# A nanobody against Chlamydiota HPr

The target is the phosphocarrier protein HPr from Chlamydiota, and the binder is a 126-residue nanobody.

Target sequence: MKIVKKVKVKNKFGLHIRPAAAIAKILQSKKSSVFFTYKNDTVNARSVMGILSLVIKKNSIISVSVEGVDAEITMKEVTEVLNKCFEEE

Starting design: DVQLVESGGGLVQAGGSLRVSCAASGREYVIIVSGWFRQAPGKEREFVAAINIKRGITYYADSVKGRFTISRDSAKNTVYLQMNSLKPEDTAVYYCAALFRRKRVQDSTGEGTEYWGQGTQVTVSS

Predicted structure:
Amino acid sequence: MKIVKKVKVKNKFGLHIRPAAAIAKILQSKKSSVFFTYKNDTVNARSVMGILSLVIKKNSIISVSVEGVDAEITMKEVTEVLNKCFEEE
Amino acid sequence: DVQLVESGGGLVQAGGSLRVSCAASGREYVIIVSGWFRQAPGKEREFVAAINIKRGITYYADSVKGRFTISRDSAKNTVYLQMNSLKPEDTAVYYCAALFRRKRVQDSTGEGTEYWGQGTQVTVSS
């Protein structure tokens, strides 16, 4: 199953180290492949350094691609992180 | 293919300083992001610092902010971590990591490849 969704990043300081680490941790227990695309760059969401390479600011819209047997729950949990406000950045 | 070589680790007294370096080799690749992680005995590997090469943006873990500085020498394809005001809690194996992308711009794949060094030991004595 493959799901592609455009998601607005609501993290207070964008996709910085704290939300990037949270996403990578969630994906440790997931089987689906997850990719973020922003401004013609695509990265593996399991890679903190990959996510940081995108330099995504608050309110940016990114494409999230999830493919695998657990794609629905994976997309839900990743989207929840992107909707959180991380204040400590 | 691609190799990352750390150097500069060692033994230092608390309050002292060390500079570790990460030299990258590979003719067909461009470094996008480079950084440092560390792992103390019995603990999980943790993020220390990173630099987005293209944008010049730096990131630091809270535990090292204000004490460590990551920097880059583009002429030598080398990333440095200057570690000041070292504490015994900083004792760990420090790993260099980098995200590489092929030099040709082929946005259809978009993916980079992540490589890790072998690690360098940093020991801070009290």

All structures and binding changes here are computed, and none has been checked by measurement. Numbering is sequential along each chain, with no antibody scheme applied.

The starting design covers a helical face of the target. Binder Ile32 and Val33 in CDR1 touch target Ser53, while binder Val33, framework Phe37 and CDR3 Ala97 surround target Met49. In CDR2, Asn52 hydrogen-bonds to the backbone of target Leu52, Tyr59 rests against that leucine, and Arg55 touches target Val55.

From the framework, Phe47 meets target Ile17 and Asp62 forms a salt bridge with target Arg18. In CDR3, Glu111 lies against target Phe35 and Glu114 hydrogen-bonds to target Ser47.

Substitutions are always in the binder. Each design is made from, and compared with, the reference: the best design so far.

## CDR2 and the other binding loops

Problem: What do I57T and Y59H in CDR2 do together with D107L in CDR3?

Solution: The design ranks worse. In the reference, binder Ile57 grazes target Val55, Tyr59 rests on target Leu52, and Asp107 has no lasting partner. More polar CDR2 residues may suit these nonpolar neighbours poorly, but the new complex cannot be placed reliably and no substitution is isolated.

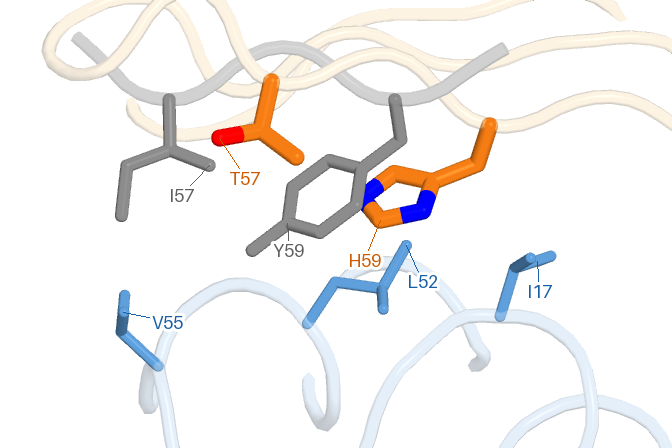
Y59H and I57T are shown with target Ile17, Leu52 and Val55, with old side chains gray, new ones orange and target residues blue. In every panel, a dashed line is a polar contact in that particular model; only those that persist from model to model count as bonds in the text.

Problem: How does N52K in CDR2 fare?

Solution: Predicted binding is weaker. Binder Asn52 hydrogen-bonds to the backbone of target Leu52, whereas lysine yields no dependable model. A long, charged side chain may be hard to accommodate on this uncharged patch.

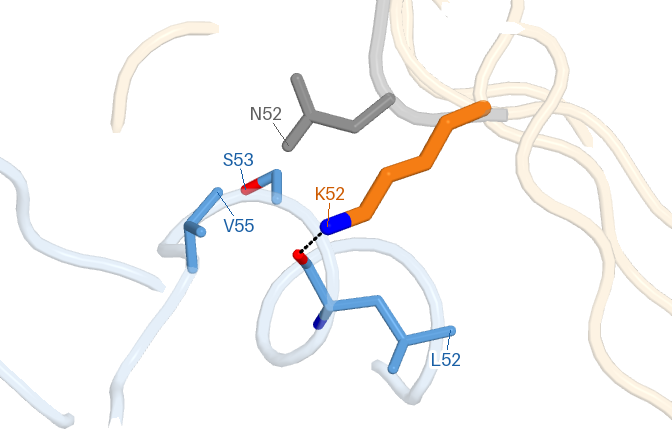
N52K is shown with target Leu52, Ser53 and Val55.

Problem: What follows from Y29S in CDR1 with F100A and E111I in CDR3?

Solution: Computed binding goes up sharply, and this design becomes the reference. Positions 29 and 100 have no lasting target contact before or after. Binder Ile111 keeps glutamate's contact with target Phe35 and adds Thr42, both on strands.

Binder Phe47 gains target Val48 and binder Leu99 gains target Gly50, while Asn52 loses its hydrogen bond. Removing a charge beside an aromatic ring plausibly helps, although the three substitutions share the credit.

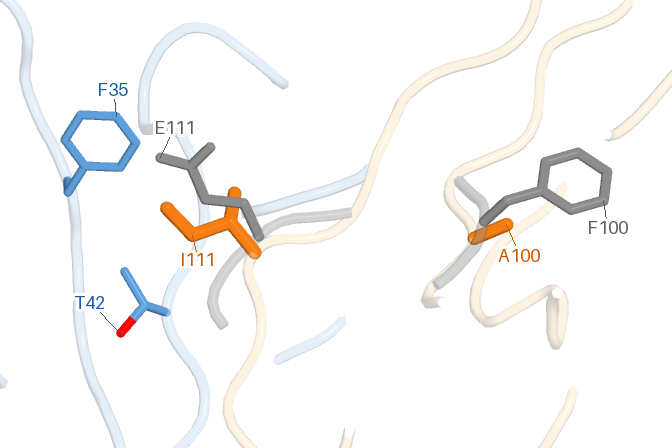
E111I and F100A are shown with target Phe35 and Thr42.

Problem: What is the effect of Y59K in CDR2?

Solution: The predicted effect is strongly negative. Binder Tyr59 now lies against target Ile17 and Leu52, and with lysine the binding position is uncertain. A flexible, charged chain is probably a poor replacement for a ring covering two hydrophobic residues.

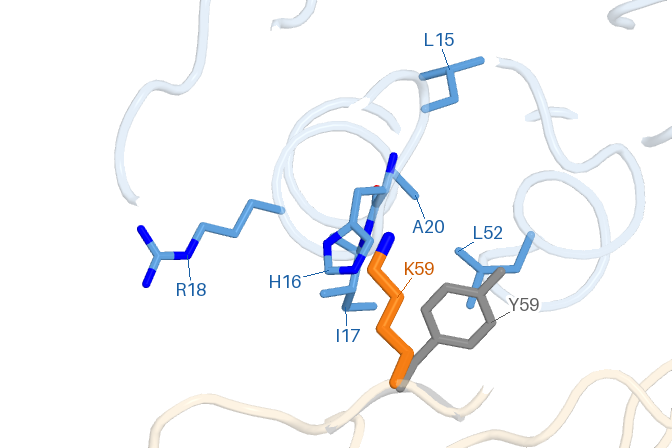
Y59K, laid onto the earlier design's pose, is shown with target His16, Ile17, Arg18 and Leu52.

Problem: And Y59L at the same position?

Solution: This design ranks far worse. Binder Leu59 keeps target Leu52 but loses Ile17, and the binder's contacts with target Val48 and Gly50 disappear. Hydrophobicity alone seems insufficient, so tyrosine's reach and flat shape probably matter.

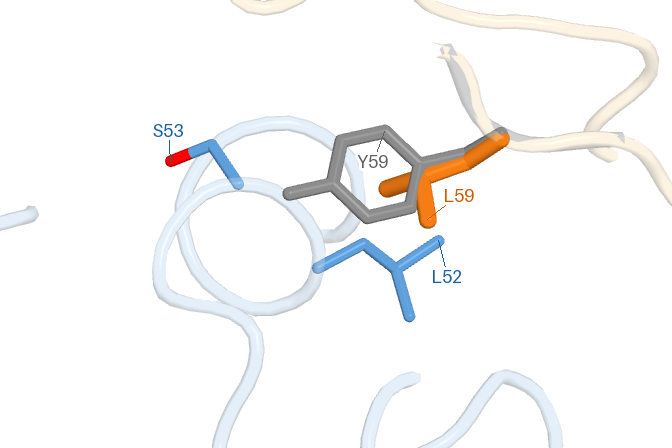
Y59L is shown with target Leu52 and Ser53, with the old binder laid onto the new pose.

Problem: What happens with A50M and Y59V, both in CDR2?

Solution: Computed binding goes down. Binder Met50 meets target Leu52 more fully than alanine does, but Val59 loses both of tyrosine's partners, and the contacts with target Val48 and Gly50 go too. Binder Asn52 gains a hydrogen bond to the backbone of target Ser53, and Lys54 a salt bridge with target Asp41. These gains apparently cannot offset the lost packing.

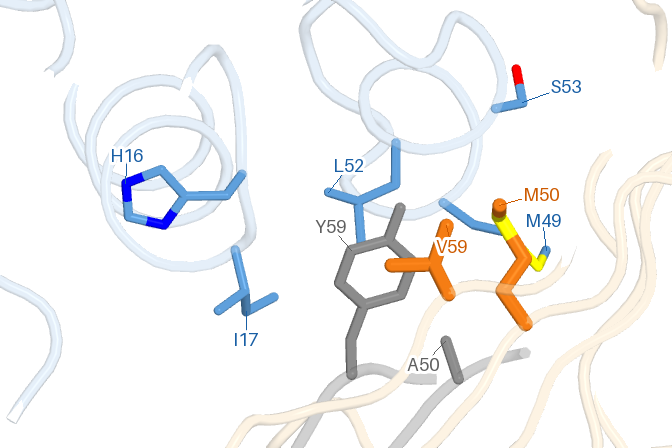
A50M and Y59V are shown with target Ile17, Met49, Leu52 and Ser53.

## CDR3 and CDR2 across the strands and helices

Problem: What does G110F in CDR3 change?

Solution: Predicted binding is about the same, so the reference stays. Glycine and phenylalanine both merely skim target Thr42, suggesting that the ring finds little to cover. Binder Arg101 gains a salt bridge with target Asp41, while Leu99 loses target Gly50.

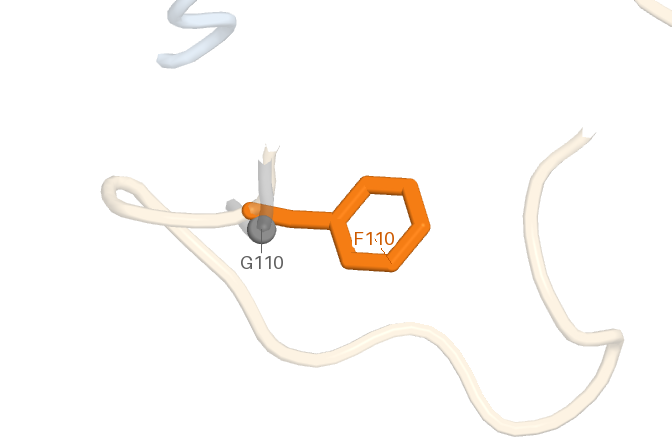
G110F is shown with no target residue close enough to be drawn.

Problem: How do Y59F in CDR2 and A98F in CDR3 fare together?

Solution: The design ranks worse. Binder Phe59 retains target Leu52 but loses Ile17, and Phe98, like alanine, only brushes target Met49. Binder Asn52 gains hydrogen bonds to the backbone of target Leu52 and Ser53, yet the contacts with target Val48 and Gly50 vanish. Either substitution could be shifting the fit.

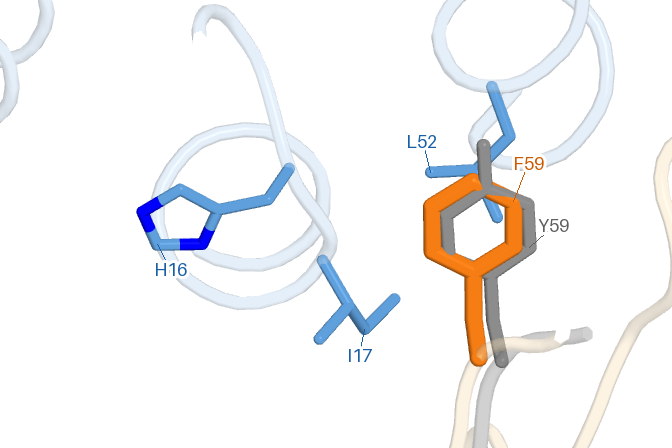
Y59F is shown with target His16, Ile17 and Leu52.

Problem: What comes of R101K and E114D in CDR3?

Solution: The predicted effect is positive, and both are carried into the new reference. Binder Lys101 forms a salt bridge with target Asp41, which arginine only touches. The shorter Asp114 preserves the hydrogen bond to target Ser47 and the contact with Met49. Better charge pairing may explain the gain, even though binder Asp62 approaches the like-charged target Glu89, but neither substitution is tested alone.

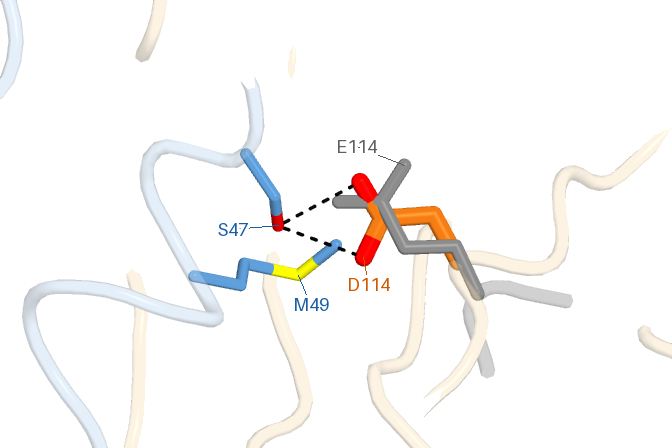
E114D is shown with target Ser47 and Met49.

Problem: How does N52L in CDR2 compare?

Solution: Predicted binding is stronger, making this the reference. Binder Asn52 by now only grazes target Leu52, Ser53 and Val55, whereas leucine settles against Ser53. Binder Tyr59 gains contacts with target His16 and Ile17, plus a hydrogen bond to the backbone of target Leu52.

The salt bridge to target Arg18 and the contact with Gly50 are lost. Leucine probably fits better than an amide lacking a partner, and may help seat the tyrosine.

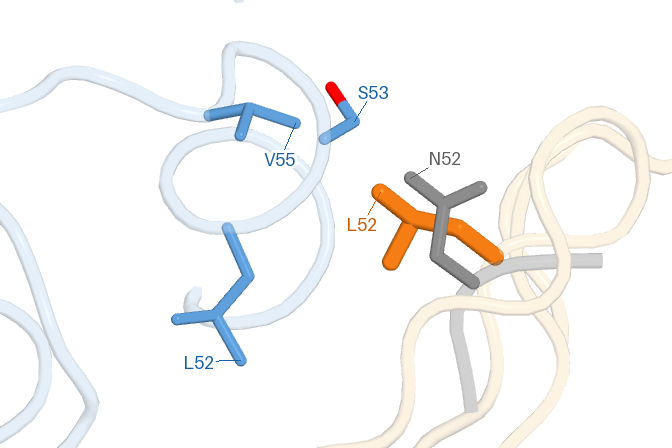
N52L is shown with target Leu52, Ser53 and Val55.

Problem: What about L52I in CDR2 with L99I in CDR3?

Solution: Computed binding goes down steeply. Binder Ile52 shifts from target Ser53 to Leu52 and Val55, while Ile99 keeps target Met49 and adds Gly50. Binder Tyr59 loses its hydrogen bond, and Asp114 loses target Met49. Isoleucine branches closer to the backbone than leucine, which may disturb the fit at either site.

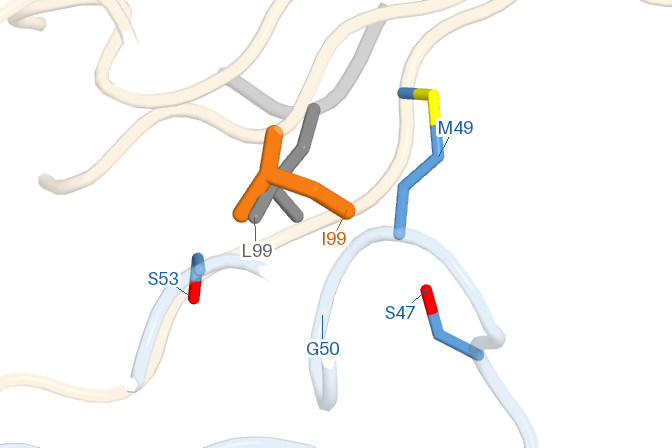
L99I is shown with target Ser47, Met49, Gly50 and Ser53.

## CDR2 and CDR3 around target Leu52, Met49 and Phe35

Problem: What does Y59T in CDR2 do?

Solution: The design ranks worse. Binder Thr59 touches only target Ile17, giving up His16, Leu52 and the backbone hydrogen bond. Threonine has a hydroxyl but seems too short to use it as tyrosine does.

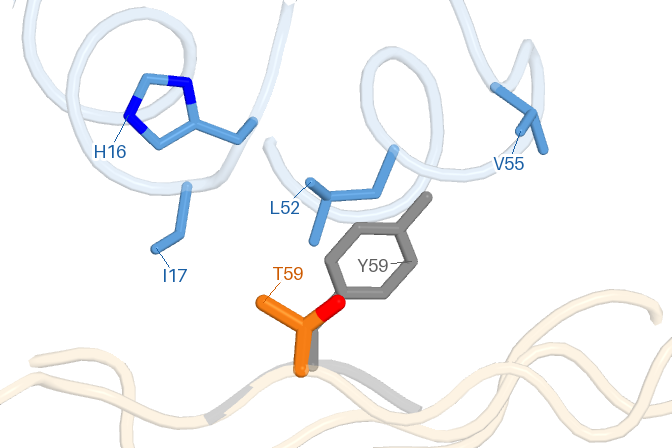
Y59T is shown with target His16, Ile17, Leu52 and Val55.

Problem: What results from Y59F in CDR2 with A97G and I111T in CDR3?

Solution: The predicted effect is roughly neutral, and the reference stays. Binder Phe59 keeps all three packing partners without the hydrogen bond. Gly97 recedes from target Met49, which binder Trp116 now touches, and Thr111 adds target Val43 and Asn44 to Phe35 and Thr42. The ring at 59 may matter more than its hydroxyl, though the other substitutions could mask a loss.

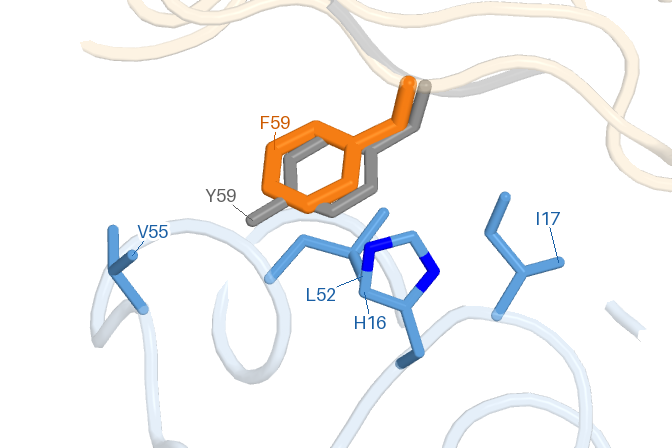
Y59F is shown with target His16, Ile17, Leu52 and Val55.

Problem: How do Y59H in CDR2 and K101F in CDR3 fare?

Solution: Predicted binding is weaker. The smaller, more polar ring of binder His59 keeps only its packing against target Leu52. Binder Phe101 cannot pair with target Asp41 and just skims Thr42. Both losses may contribute, despite binder Asp62 regaining its salt bridge with target Arg18.

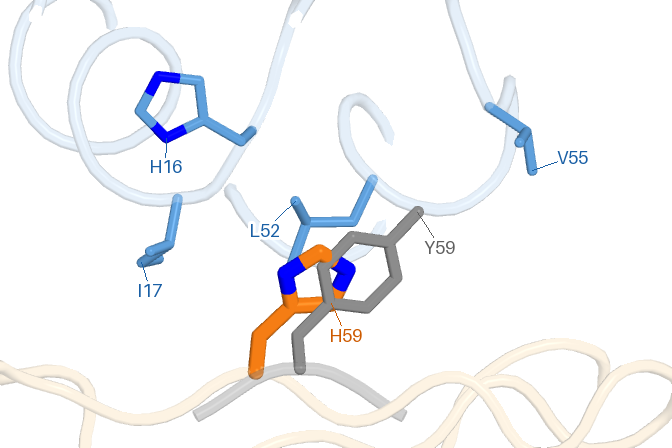
Y59H is shown with target His16, Ile17, Leu52 and Val55.

Problem: What is the effect of I111F in CDR3?

Solution: Computed binding is essentially unchanged, so isoleucine stays. Binder Phe111 meets the same target Phe35 and Thr42, while framework Glu44 gains a contact with target Lys25. This site seems to accept extra bulk without rewarding it.

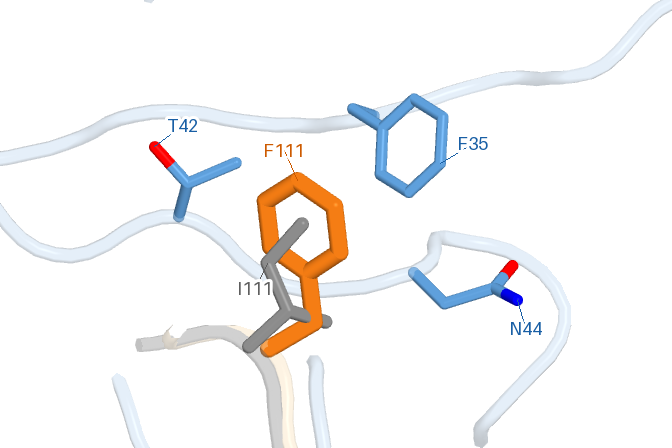
I111F is shown with target Phe35, Thr42 and Asn44.

Problem: What follows from E28T in CDR1, L52N in CDR2 and V105P in CDR3?

Solution: The design ranks far worse. Positions 28 and 105 have no lasting target contact either way, and binder Asn52 only grazes target Ser53 and Val55. Binder Tyr59 loses target His16 and Ile17, and Ile111 loses target Phe35, although the links to target Arg18 and Gly50 return. This largely reverses the changes seen with N52L, but proline may also reshape CDR3.

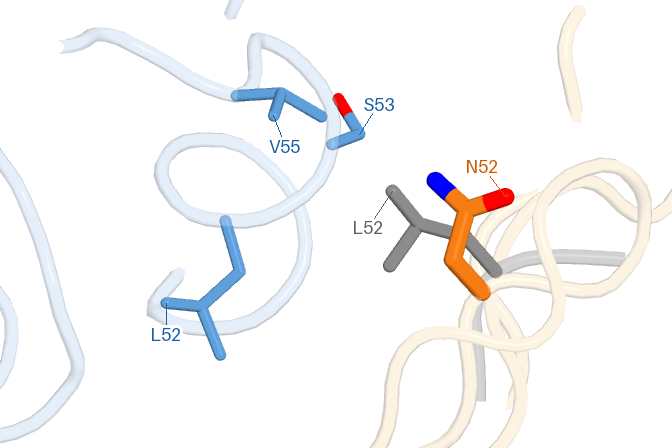
L52N is shown with target Leu52, Ser53 and Val55.

Problem: What do I32V in CDR1 and A97I and L99E in CDR3 do?

Solution: The predicted effect is strongly negative. In the reference, binder Ile32 brushes target Ser53, while Ala97 and Leu99 flank target Met49. The new design has no reliable placement, so crowding or burying a charge beside the methionine are only possible explanations.

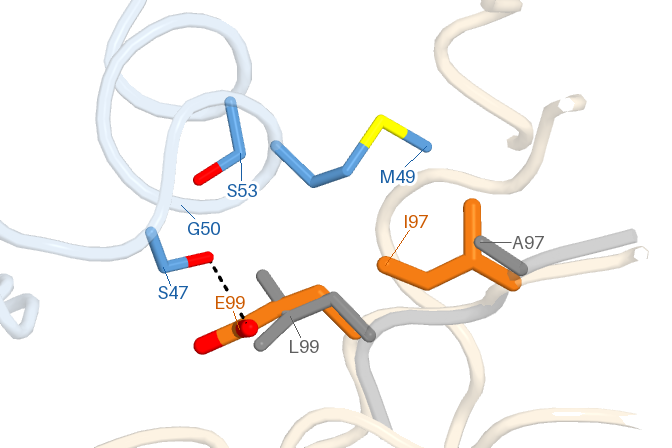
L99E and A97I are shown with target Ser47, Met49, Gly50 and Ser53.

## The whole interface

The best design carries Y29S, N52L, F100A, R101K, E111I and E114D. It ranks far better than the start, and its interface is modelled with confidence.

Final design: DVQLVESGGGLVQAGGSLRVSCAASGRESVIIVSGWFRQAPGKEREFVAAILIKRGITYYADSVKGRFTISRDSAKNTVYLQMNSLKPEDTAVYYCAALAKRKRVQDSTGIGTDYWGQGTQVTVSS

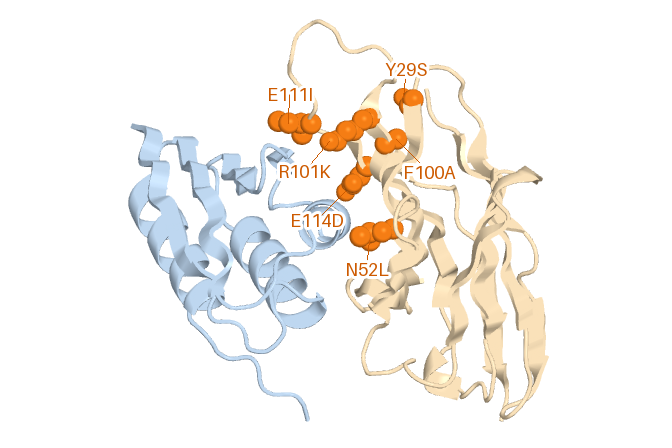
The final complex is shown with the target pale blue, the binder pale orange and side chains that differ from the start as orange spheres.

The predictions favor nonpolar cover for the target's helical face. Binder Val33, Phe37, Ala97 and Leu99 surround target Met49, while Phe47 covers target Ile17, Val48 and Leu52. In CDR2, they favor leucine at 52 against target Ser53 and a large aromatic ring at 59, preferably tyrosine, spanning target His16, Ile17 and Leu52.

Around this core, the favored design has an uncharged residue at 111 against target Phe35 and Thr42, Lys101 paired with target Asp41, and Asp114 hydrogen-bonded to target Ser47. Framework Glu44 pairs with target Lys25, while the salt bridge to target Arg18 appears dispensable.

The predictions disfavor lysine at binder 52 or 59 and smaller side chains at 59. Less certainly, since these substitutions come in groups, they argue against isoleucine at 52 or 99 and against added bulk or charge beside target Met49.